Engineer: The target is arsenite methyltransferase: MEEKVCPVWVGYILLSPGRKWFENPKKLLSPYISEGMTALDVGSAMGFFSLPMAKMVGKSGKVICVDVQEKMVQKLAKRARRAGLSDVIETRVCPYNTLGLDDLKEKVDFVLAYAVVHEMPDAANFFAEIFDVLKSGGKVFFAEPKGHVSNEDFEATLAIAEEKGFSIVKKWEIRKSQVALLQK

The starting binder is a 70-residue minibinder: SEFLSEAEQAALEILQDLKEELSEAVREGDEEGIEETFREMRRILFRVGASYEEAEAVIEAMLEEVLAEQ

Co-folded model of the target and the binder:
Amino acid sequence: MEEKVCPVWVGYILLSPGRKWFENPKKLLSPYISEGMTALDVGSAMGFFSLPMAKMVGKSGKVICVDVQEKMVQKLAKRARRAGLSDVIETRVCPYNTLGLDDLKEKVDFVLAYAVVHEMPDAANFFAEIFDVLKSGGKVFFAEPKGHVSNEDFEATLAIAEEKGFSIVKKWEIRKSQVALLQK
Amino acid sequence: SEFLSEAEQAALEILQDLKEELSEAVREGDEEGIEETFREMRRILFRVGASYEEAEAVIEAMLEEVLAEQ
């Protein structure tokens, strides 16, 4: 088969309608990330957001990447090495029921929780943990996919975050996700 | 000028790696590995901006390709 044949799944991503929904991590997150920050990518997987975040925080900053799957963490670490970002990216494997971040109390400037909270066994515990690691005034970019997470469930989760001490700075929608910016 | 943005290229590299993981899991009959790979594919597709329906369509097409290659 010729290398020029476009697989169907690639077509969905790069051609109509796929091109219209593609998120740009830098455009999406650069309003919240400055050089020198410590940022946390929850459910980082293979680092789709982590690597751009590492470029945004720069050599004086840090991106902590947490995932339950050791295989994903290993692939992320490999991608970070290839990109020359190993000095900025720190990968961690966590248990299913906790992020294991006790060493980070009030050390984190920004948390990304994108399409991950709905998979957590306990949203209340999740928000308690990230509240503890955030510095005063630290922010959370919280996003969930529309159609997979109902508006009612999204709002219920925001209520849990408020009970744990977060305030909601703003809520909005991007093409296919409900988003809230939370603050400690 | 380049056809692919850095974000598009990263997403395709990640999904290609996951497709290879899916192929291995299917070949070995690893039902848990298949399920884990679907979850990771879905999460990356949500992060790149896909709706649930768009993500499922991509995953189905990837699975069909994997099965055709077996």

What is the site like?

Analyst: The binder's three helices meet a hydrophobic surface that includes the target's W9, W21, F22, M46 and F48, with charged residues such as R19, D67 and K75 nearby. All structures and binding outcomes here are computed, not measured.

Engineer: The first trial is R47G. In binder helix 2, R47 forms a salt bridge with the target's D41, hydrogen-bonds to its backbone and lies against its F49 and Y114. How would the edit change engagement?

Analyst: It greatly weakens predicted engagement. Glycine only grazes the target's F49 and Y114, probably leaving a cavity.

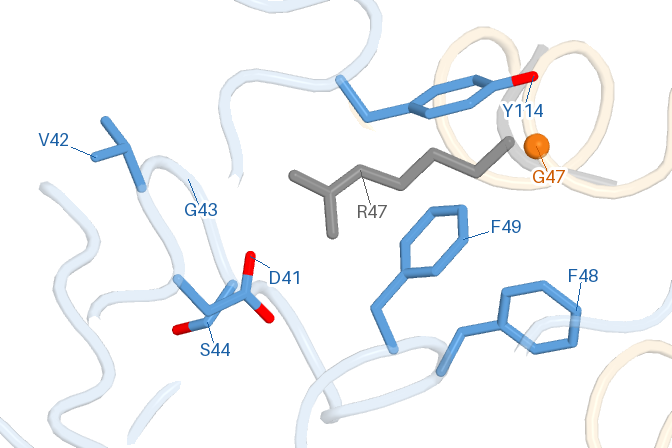
R47G near target D41, F49 and Y114, with the old side chain gray, the new one orange and target residues blue. In every panel, a dashed line is a polar contact in that particular model; some don't hold up in repeat predictions, and the text doesn't count them.

Engineer: In helix 1, A7 touches the target's F22, P25 and F48. What does A7G do to the strength of the complex?

Analyst: Weakens it, in the prediction. Glycine hardly reaches either target phenylalanine. Losing the methyl group likely costs packing and may loosen the helix.

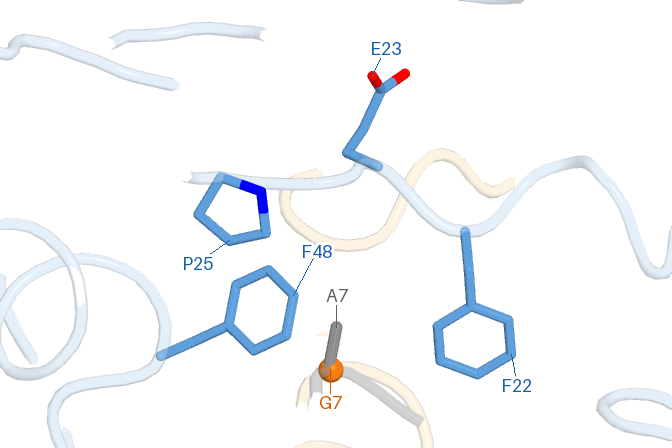
A7G with target F22, P25 and F48.

Engineer: Back to R47 and its salt bridge and backbone bonds. Explain briefly how R47F changes binding.

Analyst: It leaves predicted binding about as is, so the starting design remains the running best. The polar bonds go, but the ring nestles against the target's F48, F49 and Y114. Filling the space apparently compensates.

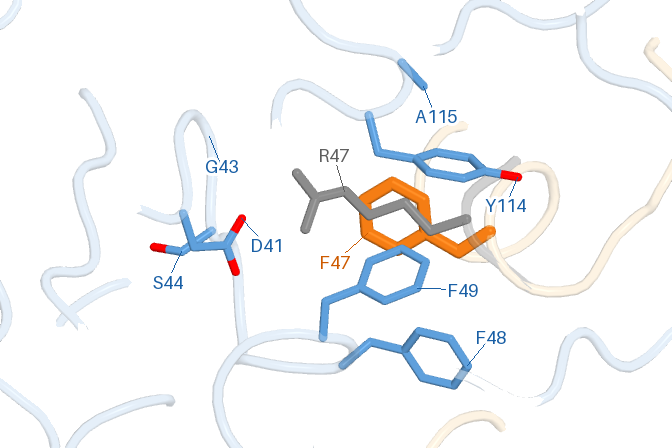
R47F with target F48, F49 and Y114.

Engineer: E8, in helix 1, rests on the target's L14 and F22 and pairs with its R19. Good or bad for binding: E8N?

Analyst: Bad, as modelled. Shorter and neutral, asparagine keeps only the target's F22. The lost salt bridge and reduced reach are likely causes.

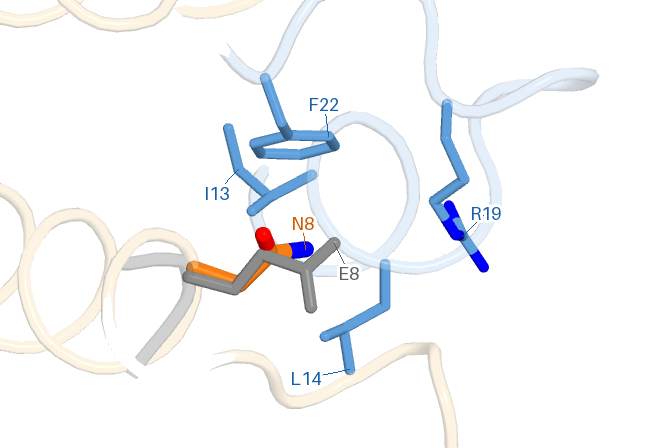
E8N with target L14, R19 and F22.

Engineer: E40, in helix 2, hydrogen-bonds to the target's Q69, touches its M72 and sits near its D67. How would E40N change engagement?

Analyst: It strengthens predicted engagement and becomes the running best. Asparagine still engages the target's Q69 and M72, and probably relieves repulsion between two acids.

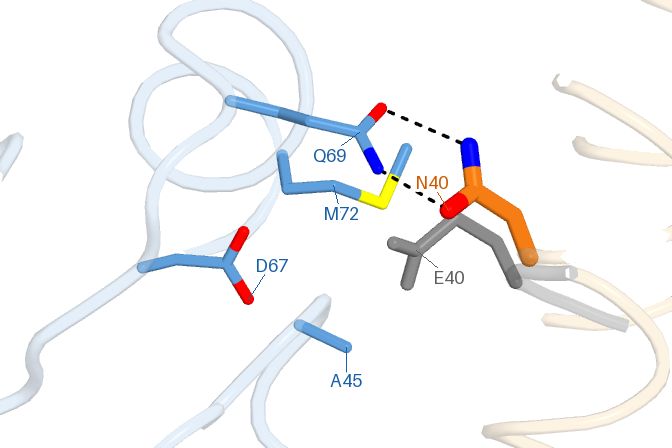
E40N with target D67, Q69 and M72.

Engineer: Q16, in helix 1, leans on the target's W9. What does Q16G do to the complex?

Analyst: Nothing notable to its computed strength, so it is not kept. The contact nearly vanishes, but several other binder residues surround that tryptophan, which may make this one dispensable.

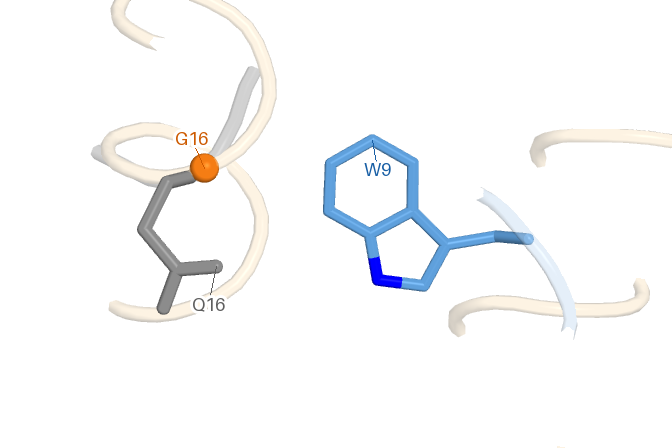
Q16G with target W9.

Engineer: R47 still pairs with the target's D41 and bonds to the backbone of its G43 and Y114. How does R47K change binding?

Analyst: It boosts predicted binding and joins E40N in the running best. Lysine gives up the salt bridge but keeps both backbone bonds and the packing on the target's F49 and Y114. Its slimmer tip may fit better, though the contacts alone don't explain the gain.

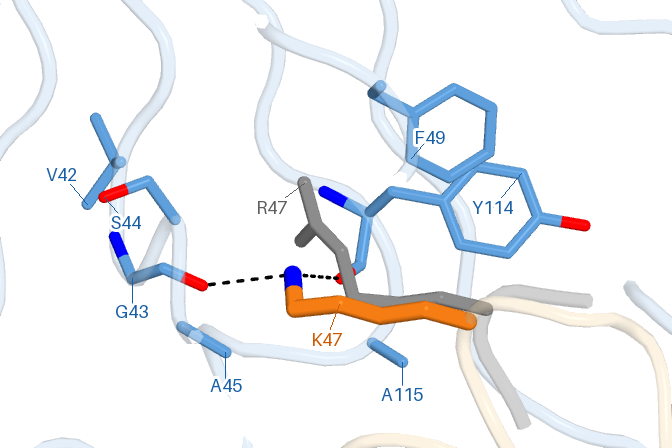
R47K with target G43, F49 and Y114.

Engineer: A11 in helix 1 brushes the target's F48, A50 in a loop touches its W21, and A57 in helix 3 touches its Y12. Good or bad: A11E, A50Q and A57V together?

Analyst: Bad for predicted binding. E11 gains a salt bridge to the target's R79, Q50 hydrogen-bonds to its K176 and W21 backbone, and V57 stays on its Y12. However, binder A7, E8 and L12 lose packing. Larger side chains may shift the binder, but no single edit can be blamed.

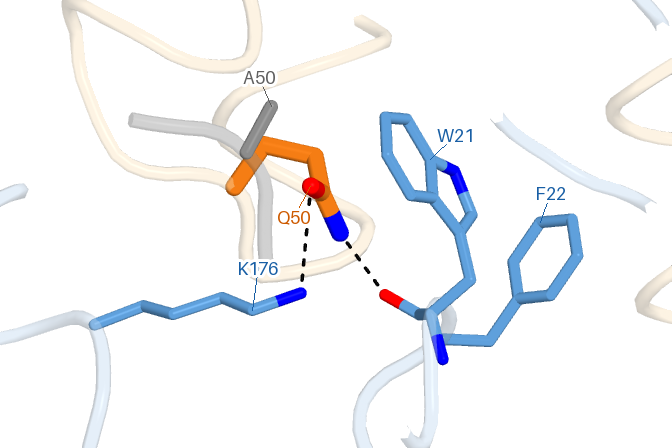
A50Q with target W21, F22 and K176.

Engineer: K19 in helix 1 touches the target's W9, N40 bonds to its Q69, and E54 in helix 3 pairs with its K176. How would K19F, N40W and E54Q change engagement?

Analyst: Together they weaken predicted engagement. F19 stays on the target's W9, W40 keeps its bond and reaches the target's K71, and Q54 trades the salt bridge for a hydrogen bond. That trade, or packing lost by binder E8, L12 and A61, may be responsible.

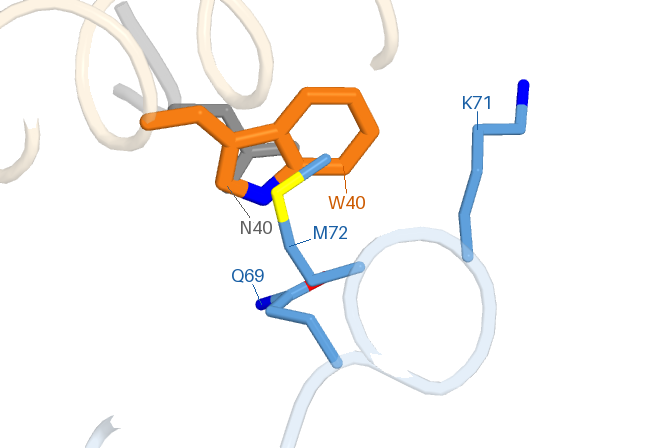
N40W with target Q69, K71 and M72.

Engineer: A7 now touches the target's F48, L18 in helix 1 its M46, and A57 its Y12. What do A7I, L18F and A57R do to the complex?

Analyst: Weaken it greatly, in the model. I7 adds the target's F22, N24 and P25, F18 adds its M72, and R57 remains on its Y12, while binder L12 and V58 lose contacts. Crowding is plausible, though the edits can't be separated.

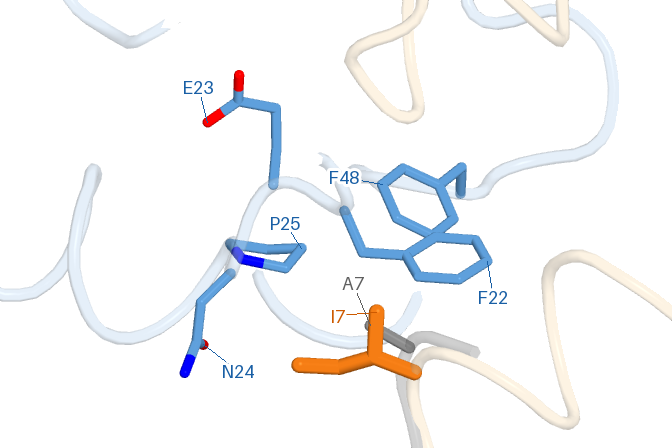
A7I with target F22, N24, P25 and F48.

Engineer: With A7 still against the target's F48, how does A7S alone change binding?

Analyst: It leaves predicted binding essentially as is and is not adopted. Serine keeps that contact and hydrogen-bonds to the backbone of the target's E23. A small side chain seems sufficient here.

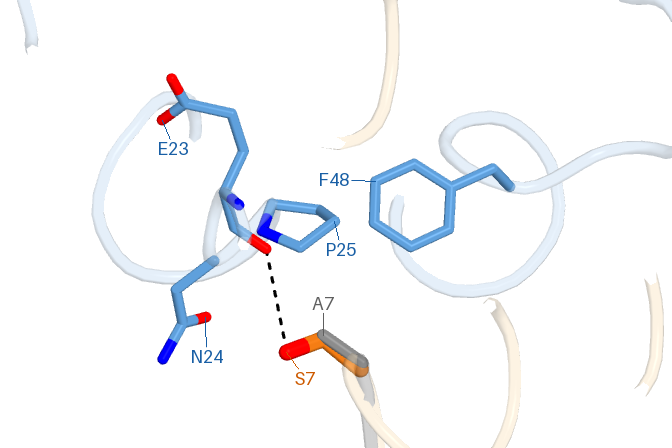
A7S with target E23 and F48.

Engineer: D17, in helix 1, touches the target's M46 and pairs with its K75. Good or bad: D17E?

Analyst: Neither, as predicted, so D17 stays. Glutamate keeps both partners, perhaps because the flexible lysine accommodates either length.

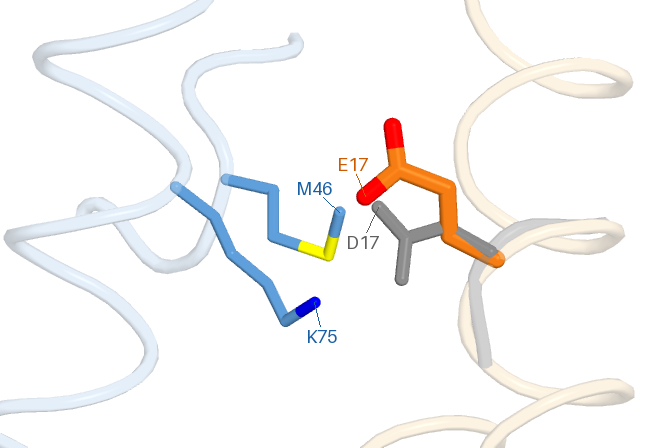
D17E with target M46 and K75.

Engineer: I14 in helix 1 lies on the target's M46, F48 and R79, I44 in helix 2 skims its A45 and M46, and A50 touches its W21. How would I14Q, I44Y and A50F change engagement?

Analyst: They sharply weaken predicted engagement. Q14 loses the target's F48, Y44 meets its M46 and F48, and F50 leaves its W21 for I13 and F22. A polar group on a hydrophobic patch and two bulky rings could each contribute.

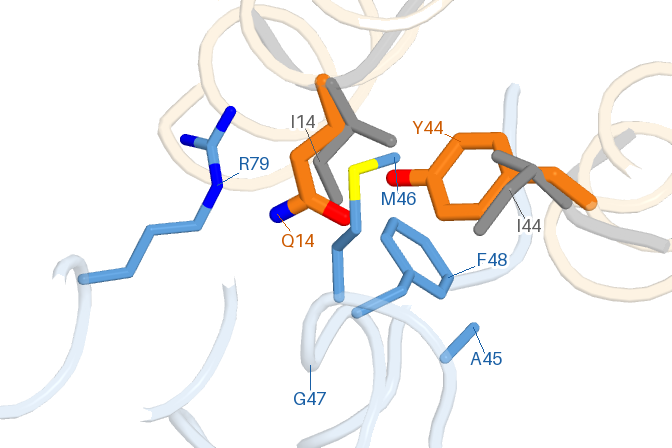
I14Q and I44Y with target M46, F48 and R79.

Engineer: N40 bonds to the target's Q69 and touches its M72. What does N40V do to the complex?

Analyst: Weakens it, by prediction. Valine scarcely reaches either residue and cannot form that side-chain bond. Binder E36 bonds to the target's Q69 instead, apparently without making up the loss.

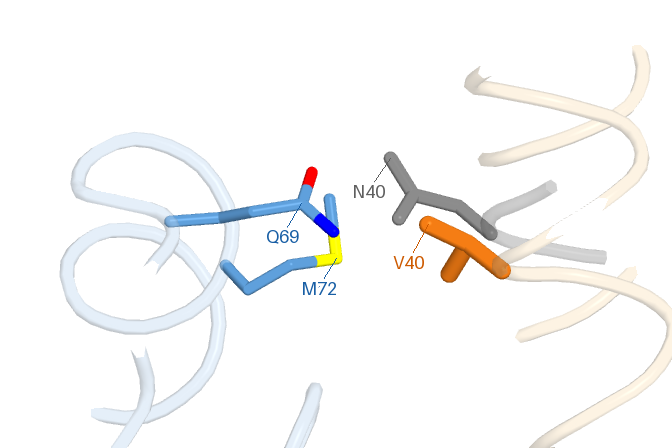
N40V with target Q69 and M72.

Engineer: E21 in helix 1 pairs with the target's K71 and K75, I44 skims its A45 and M46, and Y52 in helix 3 touches its H148. How do E21D, I44Q and Y52V change binding?

Analyst: They boost predicted binding, and all three enter the running best. D21 pairs only with the target's K75, Q44 reaches its F48, and V52 keeps its H148. Binder R43 and K47 gain contacts too, so helix 2 may sit better, but the credit belongs to the set.

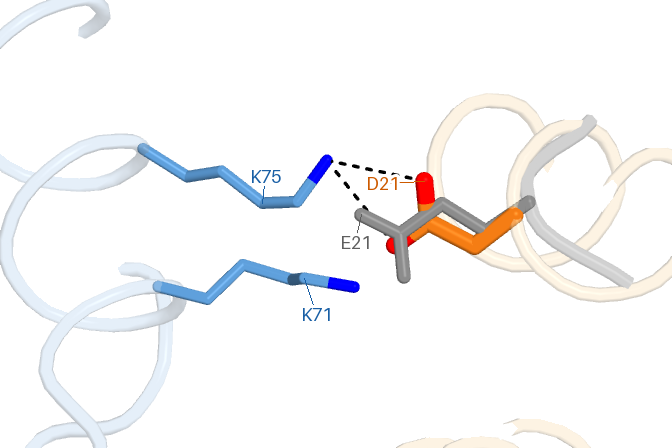
E21D with target K71 and K75.

Engineer: L12, in helix 1, rests on the target's W9, I13 and L14. Good or bad: L12F?

Analyst: Neither, in the prediction, so leucine stays. The ring adds the target's V10, while binder A10 loses the target's F48. Either hydrophobic side chain seems to serve.

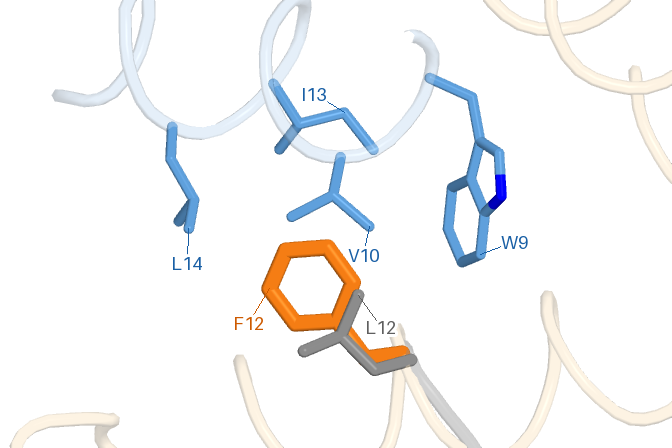
L12F with target W9, V10, I13 and L14.

Engineer: The loop's A50 touches the target's W21. How would A50G change engagement?

Analyst: It leaves predicted engagement about unchanged and is not kept. Glycine makes only faint contact with the target's W21, suggesting the methyl group contributes little.

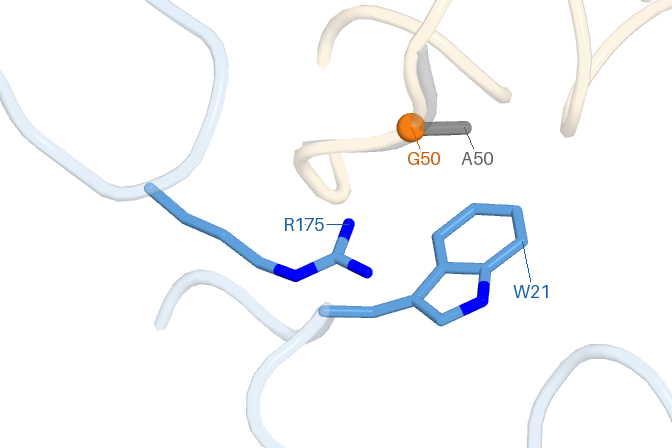
A50G with target W21 and R175.

Engineer: Which design is best overall?

Analyst: The one with E21D, E40N, I44Q, R47K and Y52V, predicted to bind far better than the start, with a confidently modelled interface: SEFLSEAEQAALEILQDLKEDLSEAVREGDEEGIEETFRNMRRQLFKVGASVEEAEAVIEAMLEEVLAEQ

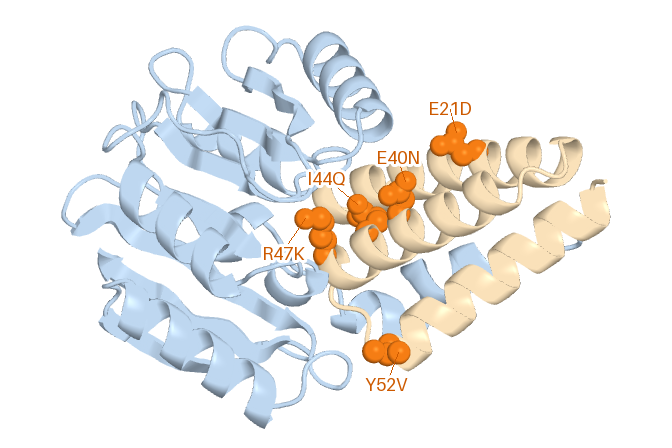
The final complex, with the target pale blue, the binder pale orange and side chains that differ from the start as orange spheres.

Engineer: What does this target want from a binder?

Analyst: The predictions favor a long side chain at binder position 47, filling the space by the target's F49 and Y114, and lysine does best of those tried. They favor neutral asparagine at 40, bonding to the target's Q69 without repelling its D67, glutamate at 8 facing its R19, and alanine or serine at 7. Either acid works at 17, and leucine or phenylalanine at 12. Binder I14, L15, L18 and V48 cover the hydrophobic surface, though none is tested alone, and D21, Q44 and V52 are supported only as a group.

The predictions argue against glycine at 7 or 47, asparagine at 8, and glutamate or valine at 40. They also discourage enlarging several interface residues at once, since new local contacts repeatedly come with lost packing elsewhere.